The nanobody studied here covered a largely hydrophobic surface of a phosphoribosyltransferase domain-containing protein, where the target's N-terminal residues and C-terminal tail lie beside loops bearing a few acidic side chains. All structures and binding outcomes below were computed, and none was measured.

Target: MLGPGLGALHADARPTLIVGIETRGLVLGPITALHLGVGFVEIRKDRRIVGEYRGPAADPLLRAATPPEYQDGGLTLVVPGRLFRPGDRVLLVDEWIETGAQASAVRRMVTEAGAEWIGAAVVVDACAPHVRARLDVRGLLTEDDLPA

Starting nanobody: QVQLVESGGGSVQAGGSLRLSCAASGTISDILYMGWFRQAPGKEREGVAALFIDTGPTYYADSVKGRFTVSLDNAKNTVYLQMNSLKPEDTALYYCAARVLTIVGGRIKSINRYWGQGTQVTVSA

Here is the predicted structure of the unmutated complex.
Amino acid sequence: MLGPGLGALHADARPTLIVGIETRGLVLGPITALHLGVGFVEIRKDRRIVGEYRGPAADPLLRAATPPEYQDGGLTLVVPGRLFRPGDRVLLVDEWIETGAQASAVRRMVTEAGAEWIGAAVVVDACAPHVRARLDVRGLLTEDDLPA
Amino acid sequence: QVQLVESGGGSVQAGGSLRLSCAASGTISDILYMGWFRQAPGKEREGVAALFIDTGPTYYADSVKGRFTVSLDNAKNTVYLQMNSLKPEDTALYYCAARVLTIVGGRIKSINRYWGQGTQVTVSA
């Protein structure tokens, strides 16, 4: 039910592309993309510059930093810009969103690539109301459903 | 329309083991998640362990990690909680819970919660 559930959260927006963030989004993202019959793009965490020089040198990367003041901040997210096409309607799939720092960084990259941000579909929505509204986060469950 | 039937509770001395079972029936193909909660007298109900049917993560409360294991027998539609190295602090009424996801026309119609009646676990010093 995870694929059907995550895929249904933003079905009204008819997403064309699913993105997931390393590492948890790399399981849920492809499952959701398979259910919707759309593509999947991995968003990577760039913790070391050396890895950049060893990748495909011809691929320009989109980059967005996460604010260092958050527990999950102080990282740069990266994705090859060529994986987005004009007219893409992009949905982020992840397990858990609370602060929205990483999701905000993904939205900036999606917008920079000229694609449309649909929102985020998550298993657990732990967002404050303003974060949820700004990023259009929808979840299957809340923290009350899970062990602490 | 899901029914949950728990079993396997009882009394045991500290250091002992018990295995709880939760058999699900009804529209079980719509179950998203099954888990175990517990409530000790005078305390709030707390989540203990959970898993997603088919695929996905498992979750444990910090107080039970390394001692309790949640597992699924798909053939029997039964979720187990193996409780090892039991402590008096584990004494509680243990509930099975399920979240059932109904999708109609590609849209989420409901995510309903179902509870079992509970099974008592008592751990004596």

Numbering runs sequentially along each chain and follows no antibody scheme. Each round mutated the binder in its best form so far, called the template, and was compared with it.

Round 1 was D54N+L101E. In CDR2, D54 had hydrogen-bonded to the backbone of target M1, and in CDR3, L101 had packed against the same methionine. The pair was flagged for a possible large loss of predicted affinity. No reliable pose emerged. Removing a charge near the target's N-terminus and putting one in a hydrophobic contact could each have been costly.

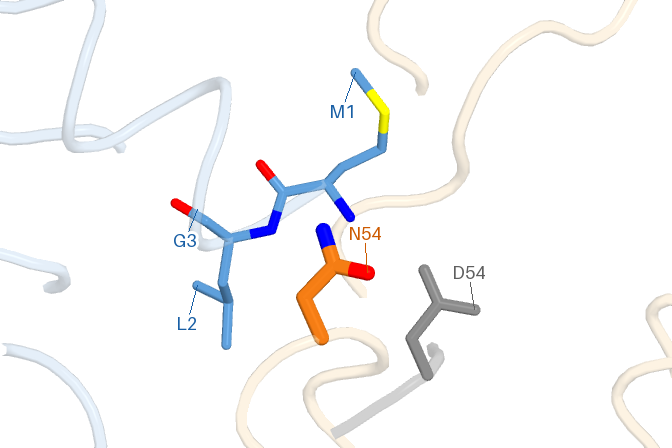
D54N laid onto the template's pose near target M1, L2 and G3, with the old side chain gray, the new one orange and target residues blue. In every panel, a dashed line is a polar contact in that particular model; the text goes by what most predictions agree on, which may be fewer bonds.

Round 2 was A50D+R107H. A50 in CDR2 had rested on target P147, while R107 in CDR3 had only grazed target A8 and D12. The variant seemed, by prediction, to bind far less strongly than the template. It could not be placed with confidence. A carboxylate pressed against the target's proline, near an acidic tail, was a plausible cause.

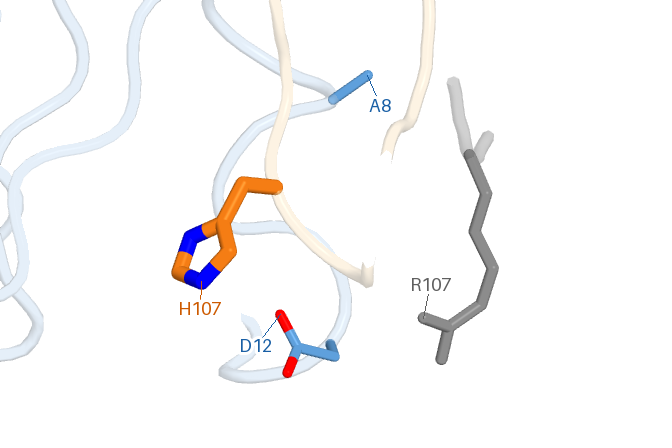
R107H laid onto the template's pose beside target A8 and D12.

Round 3 was L32V+F52L. L32 in CDR1 had contacted target M1, L2, L140 and L141, and F52 in CDR2 had contacted target L2, V123 and L141. The target was predicted to find this an essentially unchanged partner, and the template stayed. V32 kept only target M1 and L2, and L52 only target V123. Apparently this patch could accept smaller hydrophobic side chains.

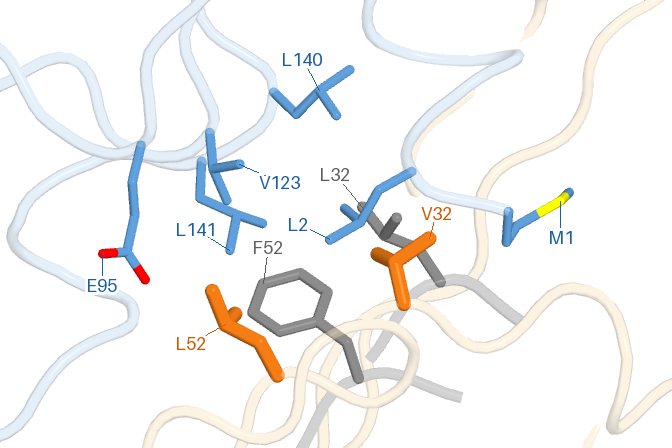
L32V+F52L among target M1, L2, V123, L140 and L141.

Round 4 was Y59F+I103F. Y59 in CDR2 had hydrogen-bonded to target E95 and packed on target L146 and P147, and I103 in CDR3 had touched target P4. With these in place, the modelled target was engaged worse than by the template. F59 kept the packing but lacked the hydrogen bond, while F103 spread over target M1, P4, G5 and A8. The wider contact may not have repaid the lost hydroxyl, or the ring at 103 may itself have fitted poorly.

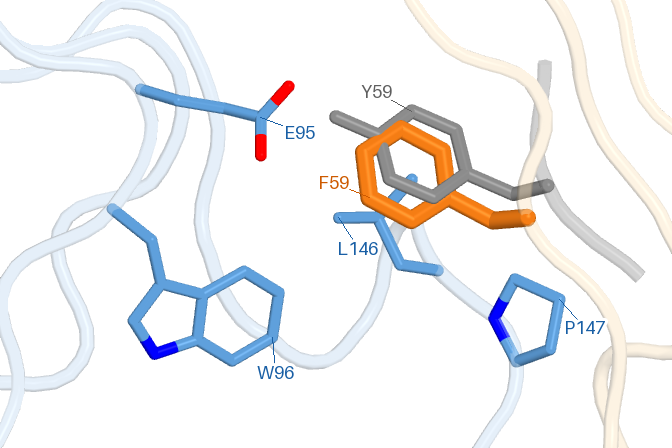
Y59F beside target E95, W96, L146 and P147.

Round 5 was F52I+D54E. F52 had lain against target L2, V123 and L141, and D54 had bonded to the backbone of target M1. If tested, the variant was expected to come out ahead, and it became the template. I52 packed only on target V123, but E54 hydrogen-bonded to the backbones of both target M1 and L2 and packed on L2. Binder P57 gained target R24, and binder L32 lost target L141. The longer acid probably reached the N-terminal backbone better, although neither mutation was tried alone.

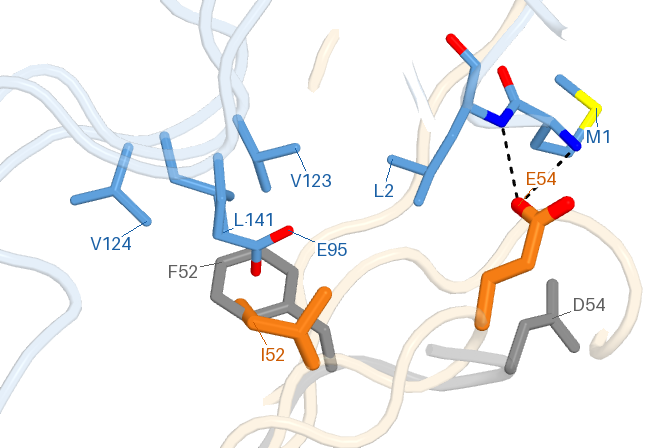
F52I+D54E near target M1, L2, V123 and L141, with the old binder laid onto the new pose.

Round 6 was Y59F+G106S+I108L. Y59 now sat on target W96, L146 and P147. In CDR3, G106 had brushed target A8, and I108 had packed on target A8 and L9. Relative to the template, the set was predicted to disfavor complex formation. F59 kept the same partners, S106 skimmed target A8 and A11, and L108 drew back to a marginal contact. Binder I52 gained target L141, but binder F37 lost target D145 and binder P57 lost target R24 and E95. Y59 had no hydrogen bond to lose in this template, so looser packing was the likelier explanation.

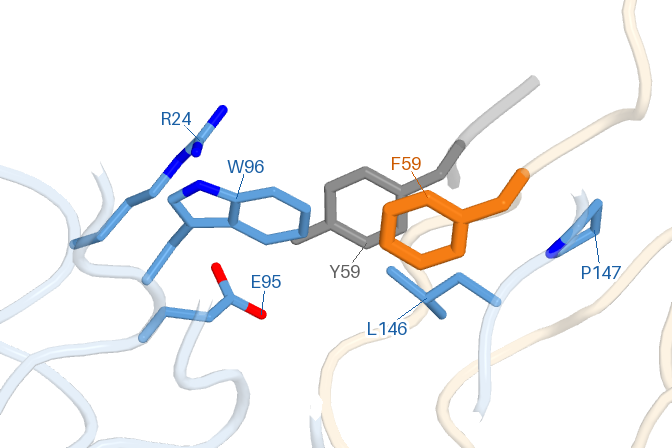
Y59F with target R24, E95, W96, L146 and P147.

Round 7 was L32I+Y33L, both in CDR1. L32 had touched target M1 and L140. Y33 had packed on target L141, D145 and L146 and hydrogen-bonded to the D145 backbone. The flag was a possible gain in predicted affinity, and the pair entered the template. I32 moved onto target L2 and L141, while L33 kept the tyrosine's packing partners without its hydrogen bond. Binder F37 lost target D145, and binder P57 lost target R24. Aliphatic side chains may have nested better among the target's leucines, but the contacts alone did not account for the gain.

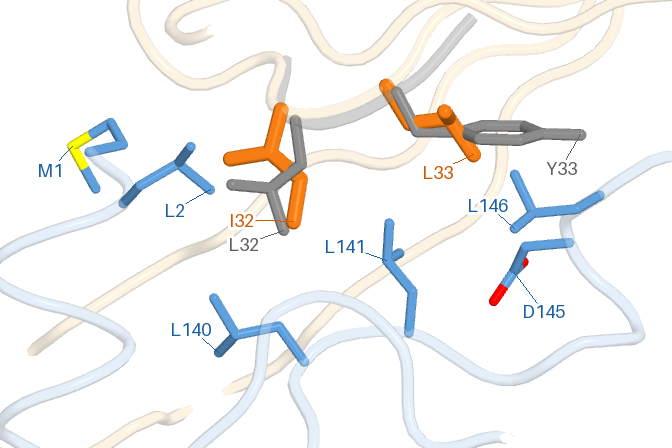
L32I+Y33L against target M1, L2, L140, L141, D145 and L146.

Round 8 was D30E+L101Y. D30 in CDR1 had scarcely reached target M1, whereas L101 had packed on it. Binding appeared much weaker than the template's in the prediction. E30 remained peripheral. Y101 contacted target M1 and G5 and hydrogen-bonded to the M1 backbone, but the pose shifted. Binder I32, L33 and I103 lost target L2, D145 and M1, respectively. The large ring may have made its own contacts by displacing its neighbors.

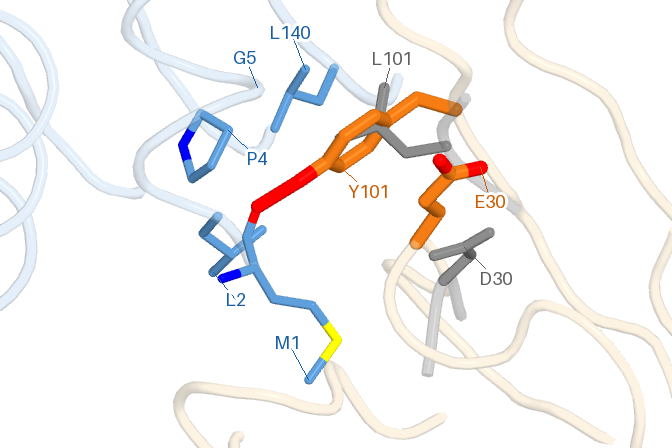
D30E+L101Y near target M1, L2, P4, G5 and L140.

Round 9 was L33V+P57G+I103M. L33 had covered target L141, D145 and L146, P57 in CDR2 had lightly touched target E95, and I103 had packed on target M1 and P4. Engineering these in was expected to give the target a looser partner. The binder adopted a different pose, with V33 on target V123, L140 and L141, G57 without lasting contact, and M103 on the same partners as before. A shorter side chain at 33 or a more flexible CDR2 could have let the binder slip.

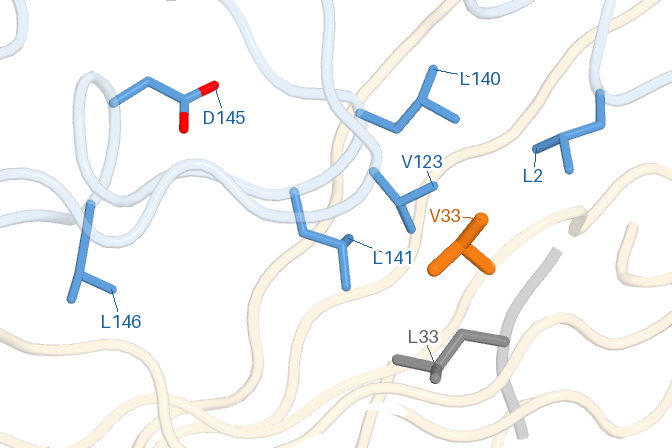
L33V with target V123, L140, L141, D145 and L146.

Round 10 was I52W+T55L+R99W. I52 had touched target V123, and T55 in CDR2 had touched target L2 and L28. R99 in CDR3 had packed on target L141 and D145 and formed a salt bridge with D145. Computed engagement of the target was far worse than with the template. W52 extended to target V124 and L141, L55 and W99 kept the earlier packing, and binder L33 lost target D145. The salt bridge was gone, and added bulk seemed a poor substitute for charge pairing.

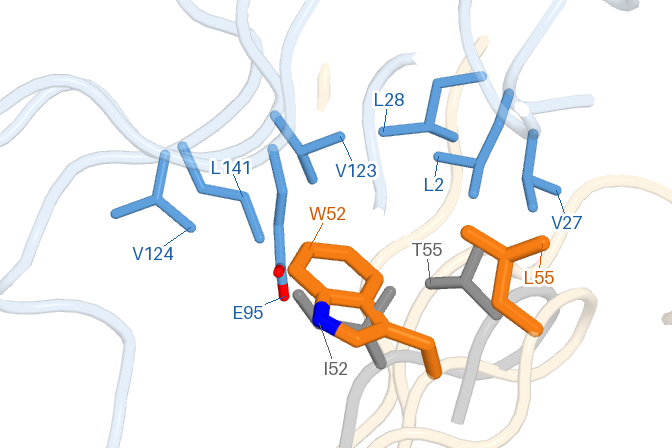
I52W+T55L near target L2, L28, V123, V124 and L141.

Round 11 was I52F+Y59R. I52 had rested on target V123, and Y59 on target W96, L146 and P147. The variant was predicted to finish far behind the template if tested. No dependable pose was found. Phenylalanine at 52 had been accommodated in the starting design, so suspicion fell more on the charged, flexible arginine replacing a ring on a hydrophobic surface.

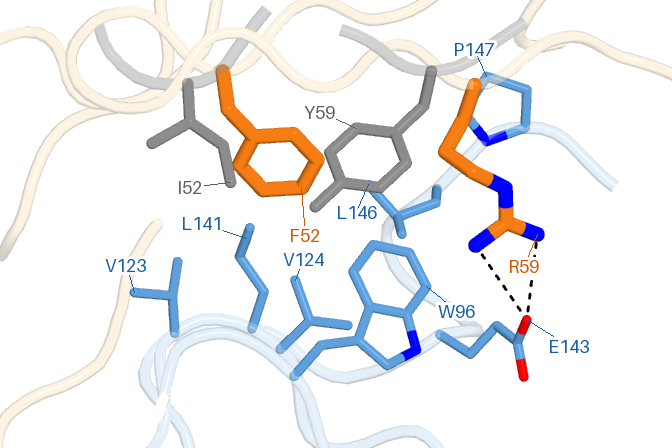
I52F+Y59R with target W96, V123, L141, L146 and P147.

Round 12 was I32V+Y59F+R113H. I32 had contacted target L2 and L141, Y59 had contacted target W96, L146 and P147, and R113 in CDR3 had formed a salt bridge with target D145. In the model, the set strongly disfavored complex formation relative to the template. The pose changed, leaving V32 barely at target M1 and F59 on target E95, W96 and V123. H113 packed on target L141 and D145 and hydrogen-bonded to the backbone of target T142. Histidine, shorter and mostly neutral, made no salt bridge, which may have helped unseat the binder.

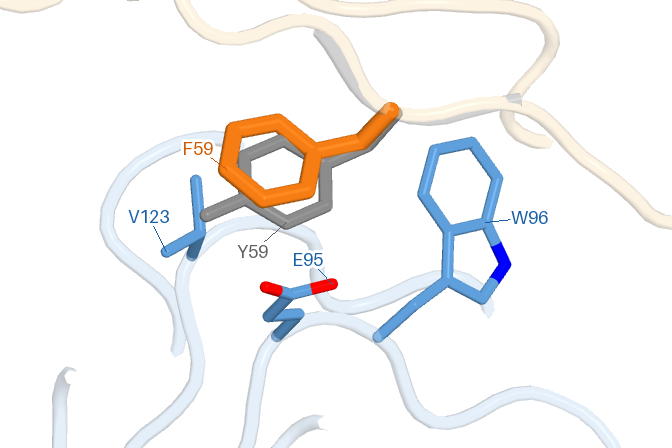
Y59F near target E95, W96 and V123, with the old binder laid onto the new pose.

Round 13 was L33I+R107T. L33 had packed on target L141, D145 and L146, and R107 had skirted target A8, A11 and D12. The pair was flagged as possibly neutral for predicted affinity, and the template was retained. I33 held target L141 and D145 but not L146, T107 made no stable contact, and binder T55 lost target L2. Position 33 seemed to accept either isomer, and the arginine at 107 appeared dispensable.

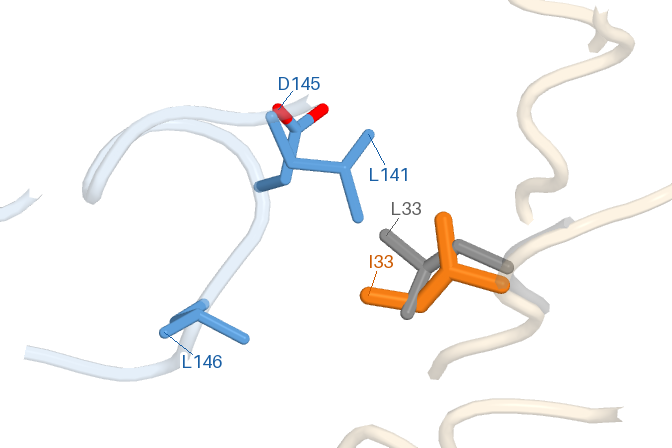
L33I beside target L141, D145 and L146.

Round 14 was A50W+R107L+I111M. A50 had just reached target D145, L146 and P147, R107 had grazed target A8, A11 and D12, and I111 in CDR3 had packed on target L140. The variant seemed to bind much less strongly than the template, as modelled. W50 packed on target W96, L146 and P147, L107 brushed target A8, and M111 kept target L140. Binder I52 gained target E95, but binder I32, L33 and T55 lost target L141, D145 and L2, respectively. The tryptophan probably acted as a wedge where only a small residue fitted.

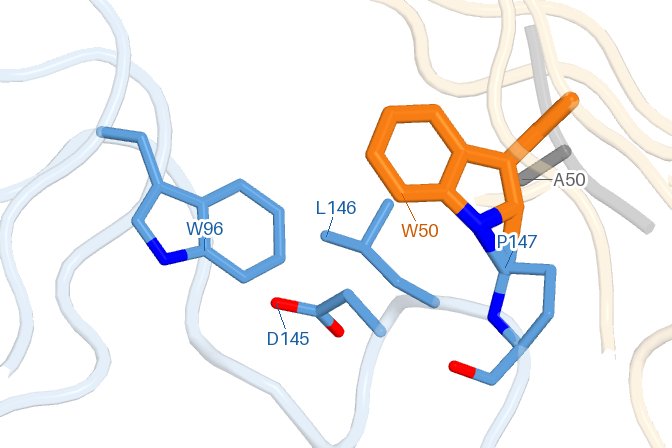
A50W against target W96, D145, L146 and P147.

Round 15 was I32V+Y59V. I32 had lain on target L2 and L141, and Y59 across target W96, L146 and P147. The target was predicted to find this a much looser partner. V32 touched target M1 and L2, and V59 only target P147. Binder L101 gained target L140, while binder T55 lost target L2. Valine at 32 had been tolerated in round 3, on another template, so the lost ring at 59 looked the likelier cause.

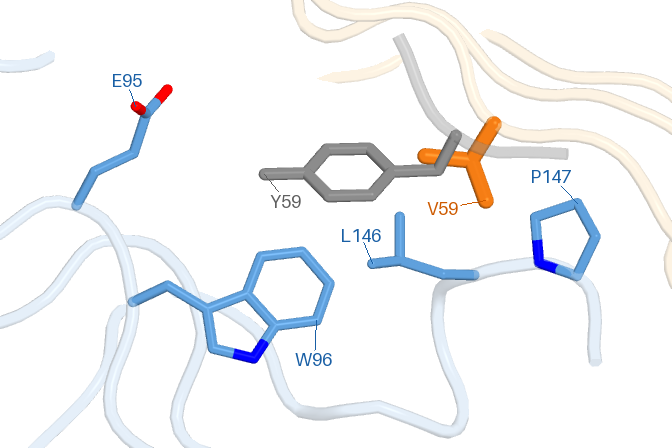
Y59V near target E95, W96, L146 and P147.

Round 16 was I32H+L101S. I32 had packed on target L2 and L141, and L101 on target M1. With both mutations in place, predicted engagement fell far below the template's. The complex had no trustworthy pose. Both mutations put polar groups against hydrophobic target side chains, which presumably weakened the hold on the N-terminal patch.

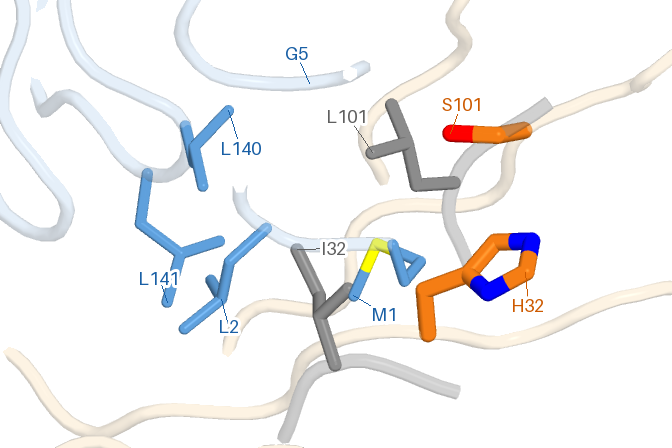
I32H+L101S with target M1, L2, G5, L140 and L141.

Round 17 was D30E+G106L+I111F. D30 had been marginal at target M1, as had G106 at target A8 and A11, while I111 had packed on target L140. The variant was expected to test roughly level with the template, and was not carried forward. E30 stayed marginal, L106 reached target H35, and F111 added target L141. Binder T55 gained a hydrogen bond to target E95, and binder L101 gained target L140. However, binder R99 lost its packing on target L141 and D145, and binder I108 lost target L9. Gains and losses may have cancelled.

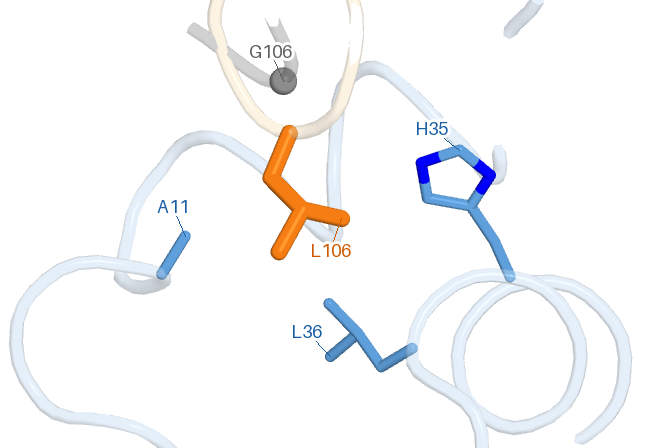
G106L near target A11, H35 and L36.

Round 18 was T55S+R107H+N112D. T55 had packed on target L2 and L28, R107 had brushed target A8, A11 and D12, and N112 in CDR3 had made no persistent contact. Relative to the template, the set was predicted to favor complex formation, and it was adopted. S55 hydrogen-bonded to target E95, H107 grazed target A8, and D112 stayed out of contact. Binder framework residue D62 gained a backbone-to-backbone hydrogen bond with target A148, while binder R99 lost packing on target D145 but kept the salt bridge. The new hydrogen bonds may have helped, though no mutation was isolated. The presence of R107H here also pointed to A50D as the problem in round 2.

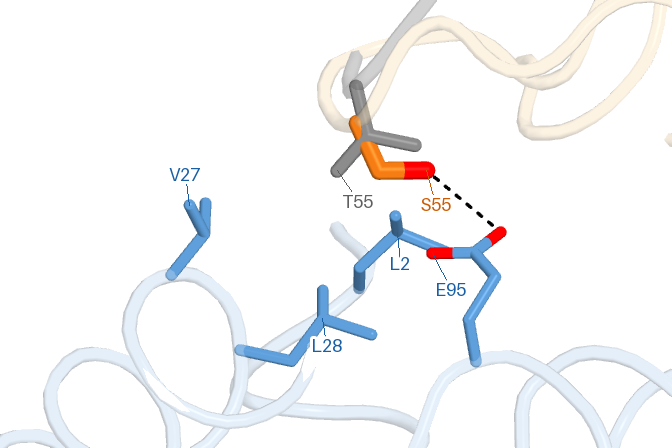
T55S among target L2, V27, L28 and E95.

The best design overall was that of round 18, carrying L32I+Y33L+F52I+D54E+T55S+R107H+N112D. It was predicted to bind far better than the starting nanobody, with a confidently modelled interface.

Final nanobody: QVQLVESGGGSVQAGGSLRLSCAASGTISDIILMGWFRQAPGKEREGVAALIIESGPTYYADSVKGRFTVSLDNAKNTVYLQMNSLKPEDTALYYCAARVLTIVGGHIKSIDRYWGQGTQVTVSA

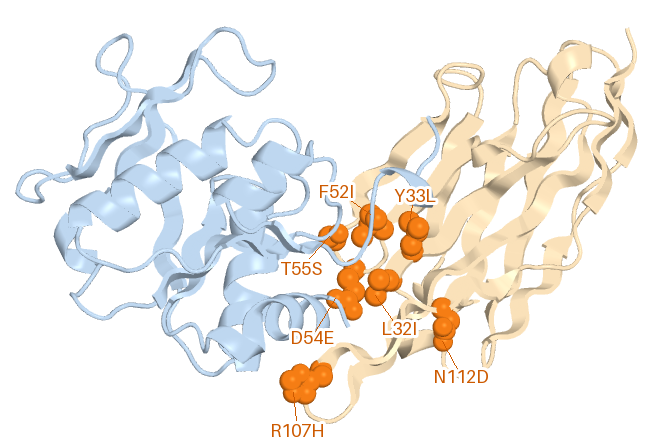
The whole final complex, with the target pale blue, the binder pale orange and side chains that differ from the start as orange spheres.

Because mutations always came in groups, the preferences at single positions remain inferences. The predictions favored medium-sized aliphatic side chains over the target's hydrophobic patch: binder I32 on target L2 and L141, L33 on L141, and I52 on V123. Binder L101, I103 and I108 covered the target's N-terminal stretch from M1 to L9, and binder I111 covered target L140. They also favored tyrosine at binder 59, over target W96, L146 and P147, since every variant that replaced it fared worse. The favored polar anchors were binder E54 at the backbone of target M1 and L2, a small hydroxyl side chain at binder 55 for target E95, and binder R99 and R113 paired with target D145.

Peripheral binder positions 30 and 107 appeared tolerant. The predictions argued against charge or bulk at binder 50, polar residues at 32, polar or aromatic replacements at 101, and removal of either arginine facing target D145. Larger side chains often touched more of the target without improving predicted binding, so the better choice was generally one that fitted while leaving its neighbors' contacts in place.